Q: What is the target?

A: It is an AraC family transcriptional regulator from Clostridia, possibly just one domain of the protein. The binder is a 67-residue minibinder. All structures and binding changes described here are computed, and none has been checked by measurement.

Q: Here are the starting sequences.

Target: MTQYFSQQTELIKEIHQQLTEHLDQRFTIAELSKQYLINTSTLKEIFKAVYGQPIATYMKEFRVRQAMKLLRETDASIADIANQVGYETQGKFSKAFKDVVQVLPTEYRKMQH

Binder: KERELRELKEYAKNKASVAAYNLAKKINKNLGGGFKITDDVVEDILEEIFKIIDKIYKKQLKKIKQQ

Backbone model:
Amino acid sequence: MTQYFSQQTELIKEIHQQLTEHLDQRFTIAELSKQYLINTSTLKEIFKAVYGQPIATYMKEFRVRQAMKLLRETDASIADIANQVGYETQGKFSKAFKDVVQVLPTEYRKMQH
Amino acid sequence: KERELRELKEYAKNKASVAAYNLAKKINKNLGGGFKITDDVVEDILEEIFKIIDKIYKKQLKKIKQQ
């Protein structure tokens, strides 16, 4: 890997850490681009190269997987879990969860008991 | 019974949420992009559906507490 790619890889790992450690927050590509002084096209390209998926798709799956953990480990309401993993509404969360897991959040929780 | 009723309420909201978004997606594809039901419209519909579900839940909860 060239020195250029090595530096970009470390930067994108910092971005990934920020995104995954603050799931209850949403960061736009424009905001991340400004914060890390990297243009939006380069950010998207390097993130996909390092993590294998576009940033939005990756984060959707990551949030849903974290929600699965919360559904297994807590009695928190579906609305509370949605908020904790960064969805503004239960509706958007339930749809995203079904798209990724193929069952409803409530169905997934019931399967674990 | 109260726990089961609460679980049923949450199930109903989850089911309605997925159904509303799937219907909007289907309609938008069938119209060829000239007429679009946005996420904001879907959320407005769900807000009303959730109010109805909550009303049913409260009514049923009152019946359980009167037993």

Where do they meet?

A: The site is mostly helical, taking in the target's Ile78, the stretch from Thr89 to Lys98, and Leu104 through Glu107. The binder lays its first helix across it, from Glu10 to Asn22, while Glu43 reaches over from its second helix. Each design modifies the incumbent, the best binder so far.

Q: What happens with V18W/E43D?

A: Computed binding goes down sharply. In the incumbent, Val18 rests against the target's Ser94, Lys98 and Leu104, and Glu43 hydrogen-bonds to the target's Thr89. The variant has no reliable placement. Tryptophan may be too bulky, or aspartate too short to reach.

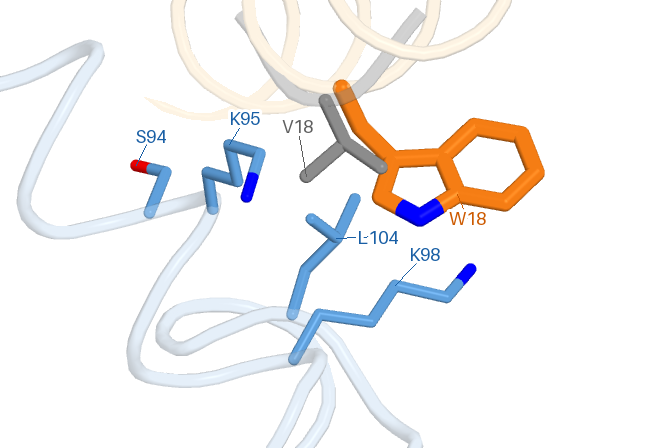
V18W near the target's Ser94, Lys95, Lys98 and Leu104, with the old side chain gray, the new one orange and target residues blue. Dashes in these pictures mark polar contacts in a single prediction; the text counts only contacts that most of the models share.

Q: What about Y11N/Y21W?

A: This is predicted to be very damaging. The binder's Tyr11 covers the target's Leu104, Thr106 and Glu107, while Tyr21 lies across Gly91, Lys92 and Lys95. Asparagine offers less surface and tryptophan needs more room, but the modelled complex is too uncertain to show which matters.

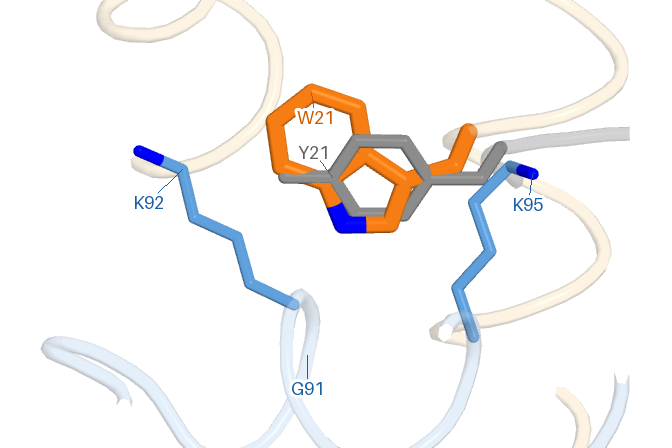
Y21W beside the target's Gly91, Lys92 and Lys95.

Q: And Y21S/E43Y?

A: The design is expected to be a much weaker binder, and the model cannot place it with confidence. Serine removes the ring that covers the target's Gly91, and tyrosine replaces the carboxylate that bonds to Thr89. Either could be costly.

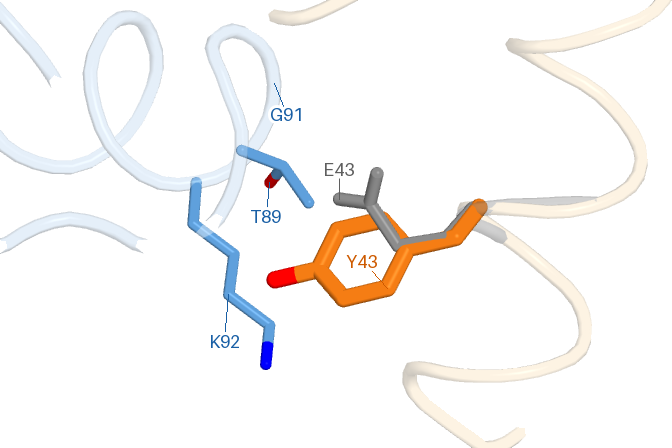
E43Y, laid onto the incumbent's pose, by the target's Thr89, Gly91 and Lys92.

Q: How does K13W/N14F fare?

A: The predicted effect is strongly negative. The binder's Lys13 only grazes the target's Gln90, but Asn14 hydrogen-bonds to Ser94 and to both the side chain and backbone of Thr106. Phenylalanine cannot make those bonds and may crowd the spot, though no dependable structure emerges and Trp13 could contribute.

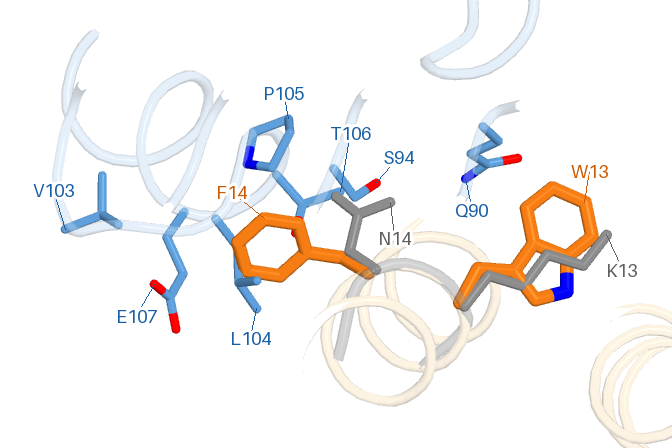
K13W/N14F, laid onto the incumbent's pose, near the target's Gln90, Ser94 and Thr106.

Q: What does K15Y/V18I do?

A: It is far less likely to bind, by the model. The binder's Lys15 and Val18 both lean on the target's Leu104. Extra bulk there might push the helix away, but without a trustworthy arrangement that remains a guess.

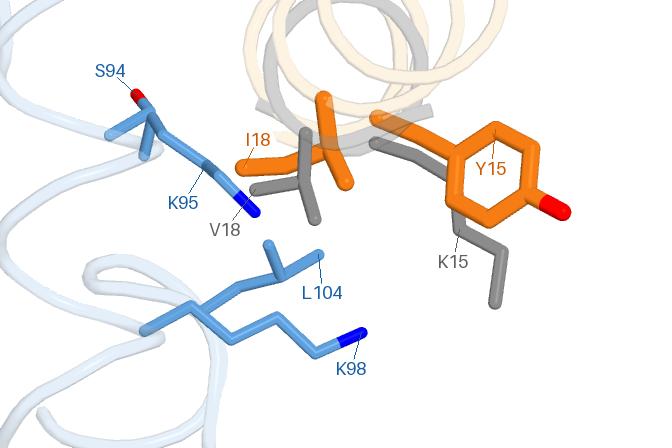
K15Y/V18I by the target's Ser94, Lys95, Lys98 and Leu104.

Q: And K13Q/E48D?

A: This is predicted to be advantageous, and it becomes the incumbent. Where Lys13 brushed the target's Gln90, Gln13 forms a hydrogen bond, as suits two amides that can each donate and accept. Position 48, in the second helix, has no lasting target contact either way. The new bond is the likelier explanation, though neither change is tested alone.

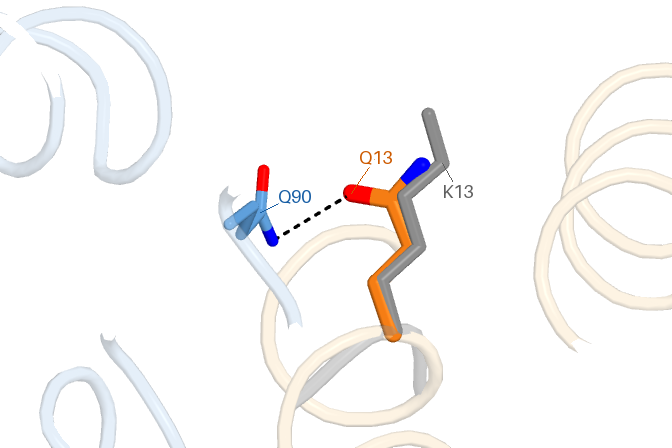
K13Q beside the target's Gln90.

Q: What comes of Q13T/N14L/Y21E/E43Q?

A: Computed binding falls steeply, and the binder's position becomes uncertain. Thr13 may not reach the target's Gln90, the Leu14 side chain cannot bond to Ser94 or Thr106, Glu21 lacks the ring over Gly91, and Gln43 removes a charge beside Thr89. Their effects cannot be separated.

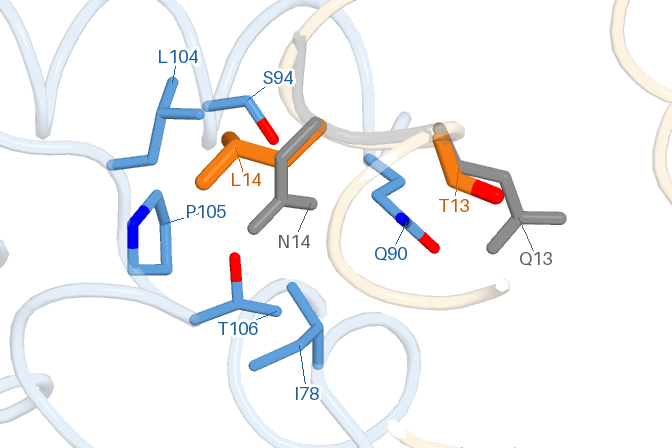
Q13T/N14L, laid onto the incumbent's pose, near the target's Gln90, Ser94 and Thr106.

Q: What about N14E?

A: The predicted effect is strongly positive, making this the new incumbent. Like Asn14, Glu14 bonds to the side chain and backbone of the target's Thr106 and sits against Leu104 and Pro105. It trades the Ser94 hydrogen bond for simple contact and also reaches Ile78. Elsewhere, the binder's Arg6 gains a bond to the target's Asp75 backbone, while Val18 leaves Leu104.

The gain belongs to this single change. A longer side chain ending in a charged acceptor plausibly fills the space better while satisfying Thr106.

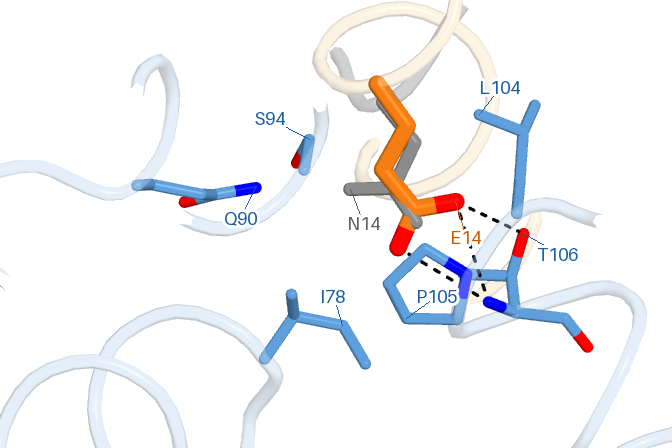
N14E among the target's Ile78, Gln90, Ser94, Leu104, Pro105 and Thr106.

Q: How does K15V/K26E/D39P/Q66A compare?

A: It is predicted to be tolerated, with about the same binding, so the incumbent stays. Val15 only skims the target's Leu104, Pro39 drops the contact Asp39 has with the target's Lys92, and the binder's Arg6 loses its Asp75 bond. Positions 26 and 66 have no steady contact before or after. The lost contacts seem dispensable, unless other effects offset them.

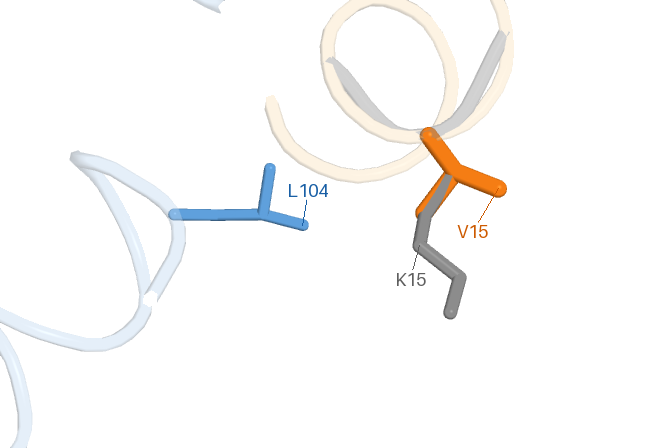
K15V next to the target's Leu104.

Q: And R6E/Y11A/Q13H/N22H?

A: A much weaker binder is expected. Glu6 ends the like-charge pairing of Arg6 with the target's Arg109 but loses the Asp75 bond. Ala11 gives up Leu104 and Glu107, merely grazing Thr106. His13 loses the hydrogen bond to Gln90, and His22 loses the one Asn22 makes to Lys95. The binder's Glu14 and Tyr21 also slip off Ile78 and Lys92, respectively, suggesting loosening along the whole helix.

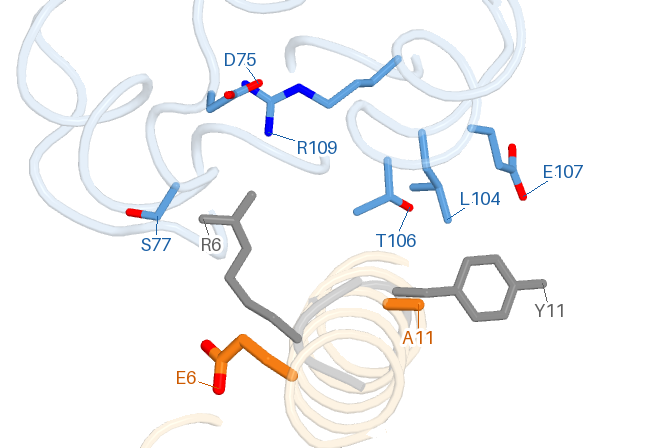
R6E/Y11A near the target's Asp75, Leu104, Thr106, Glu107 and Arg109.

Q: What happens with R6N/E10L?

A: Computed binding goes down. The incumbent's Glu10 lies against the target's Ile78 and hydrogen-bonds to its backbone, whereas Leu10 only brushes Thr106. Asn6 makes no lasting contact, and Glu14 loses Ile78 too. Since an earlier design sheds the Arg6 bond without evident cost, position 10 is the stronger suspect: leucine may look suited to an isoleucine neighbor, but its side chain cannot bond to backbone.

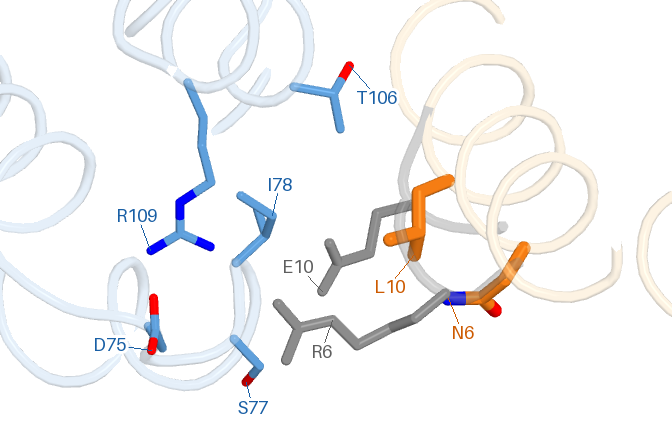
R6N/E10L near the target's Asp75, Ile78, Thr106 and Arg109.

Q: What about E10Q/Y11R/K15R/E43L?

A: These changes are predicted to be highly damaging, and no credible complex results. They neutralize the binder's carboxylates at the target's Ile78 and Thr89 and put arginines where Tyr11 and Lys15 meet Leu104. Added positive charge may suit this lysine-bearing site poorly, though lost bonds and packing could equally explain it.

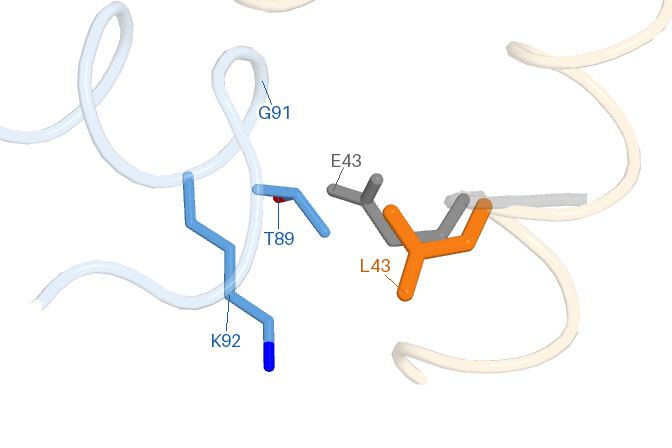
E43L by the target's Thr89, Gly91 and Lys92.

Q: And Y21P?

A: By the model, it is far less likely to bind and has no well-defined placement. Proline removes the ring lying over the target's Gly91, Lys92 and Lys95. It also lacks the backbone hydrogen a helix needs, so the damage may involve the binder's shape as well as its contacts.

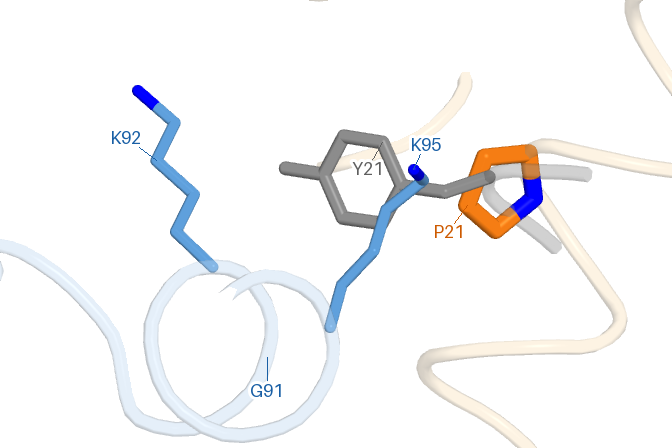
Y21P by the target's Gly91, Lys92 and Lys95.

Q: How does Y21W/L46Y fare?

A: The predicted effect is large and negative. Trp21 keeps the target's Lys95 but leaves Gly91 and Lys92. In the second helix, Tyr46 settles against Gly91, which Leu46 hardly reaches, and bonds to Thr89. Yet the binder's Gln13 loses its Gln90 bond, Glu14 loses Ile78, and Val18 loses Lys98. The larger rings may be levering the first helix out of place.

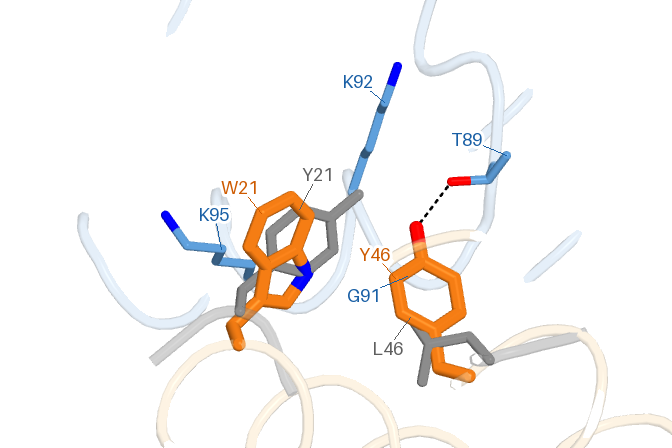
Y21W/L46Y around the target's Thr89, Gly91, Lys92 and Lys95.

Q: What does K15V/K25E/I37V/E47K do?

A: It is expected to be a stronger binder and takes over as the incumbent. The binder's Lys25 has no steady partner, but Glu25 forms a salt bridge with the target's Lys95. Val15 again only skims Leu104, and Arg6 loses its Asp75 bond. Position 37, in a loop, and position 47, in the second helix, still make no lasting contact. Turning a like charge into an opposite one near Lys95 probably helps, although that change is not isolated.

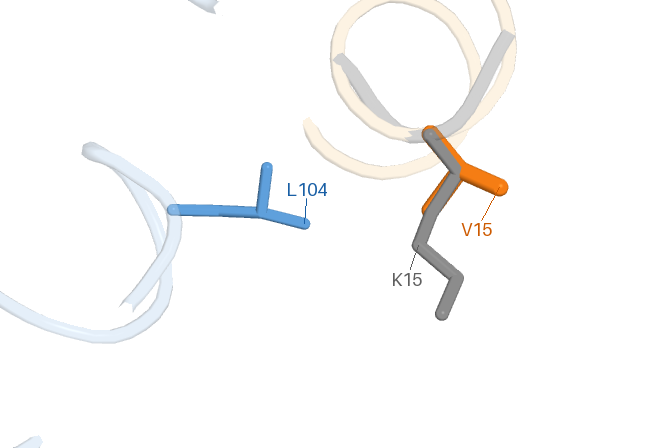
K15V beside the target's Leu104.

Q: And Q13L/E14L?

A: Computed binding drops heavily, with no convincing arrangement of the pair. Leucine side chains cannot reproduce the bonds from Gln13 to the target's Gln90 or from Glu14 to Thr106. Hydrophobic surface appears to be a poor substitute at this polar patch.

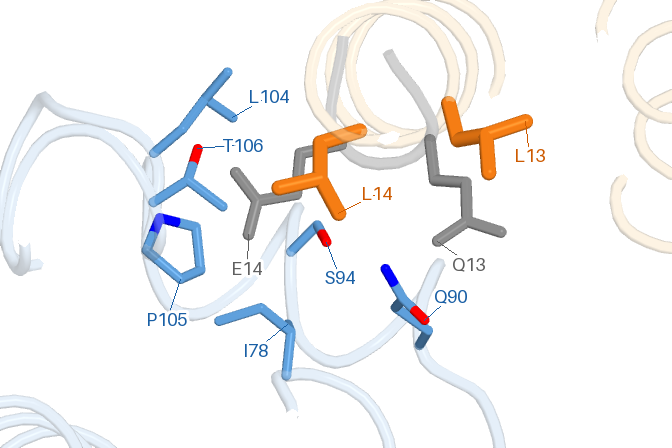
Q13L/E14L near the target's Ile78, Gln90, Ser94 and Thr106.

Q: What about E14Q/E43K?

A: This is predicted to be very damaging, and the incumbent stands. Gln14 keeps the bonds to the target's Thr106 and most of the packing, but loses Ile78. Lys43 abandons Thr89 for a salt bridge with the target's Glu88, and the binder's Asp39 comes off Lys92. These shifts alone hardly explain so large a drop. Losing negative charge at both positions may matter, but their shares are unknown.

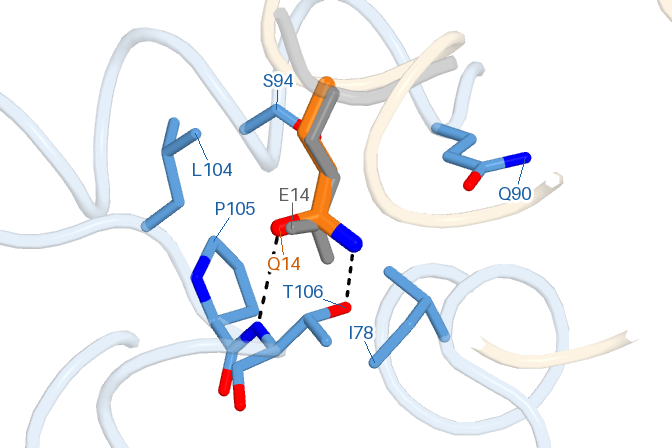
E14Q among the target's Ile78, Ser94, Leu104, Pro105 and Thr106.

Q: Which design is best overall?

A: The one carrying K13Q/N14E/K15V/K25E/I37V/E47K/E48D. It is predicted to bind far better than the start, with a confidently modelled interface.

Final binder: KERELRELKEYAQEVASVAAYNLAEKINKNLGGGFKVTDDVVEDILKDIFKIIDKIYKKQLKKIKQQ

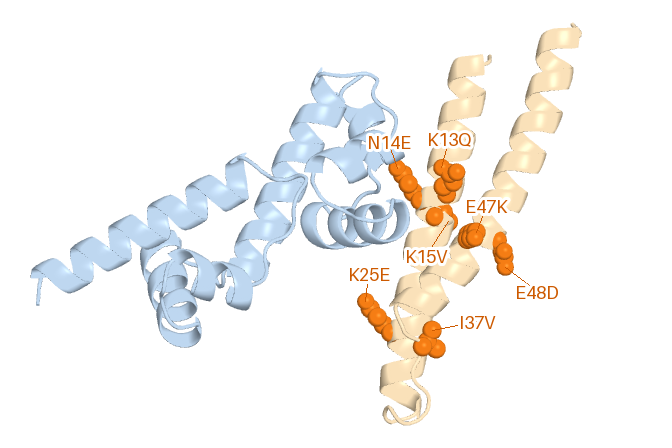
The final complex, with the target pale blue, the binder pale orange and side chains that differ from the start as orange spheres.

Q: So what does this target want from a binder?

A: The predictions favor a helix that presents well-placed hydrogen-bonding groups. The clearest preference is the binder's Glu14, bonded to the target's Thr106 and reaching Ile78. Around it, they favor Glu10 at the Ile78 backbone, Gln13 at Gln90, Asn22 and Glu25 at Lys95, and Glu43 at Thr89. Packing comes from Tyr11 over Leu104, compact Val18 against Lys98, and Tyr21 across Gly91 and the flanking lysines.

They disfavor hydrophobic replacements at binder positions 10, 13 and 14, extra bulk at 18, replacing either tyrosine, and giving up Glu43. Most of that evidence comes from combined changes, so the individual preferences are tentative. The binder's contacts through Arg6, Lys15 and Asp39 appear more negotiable.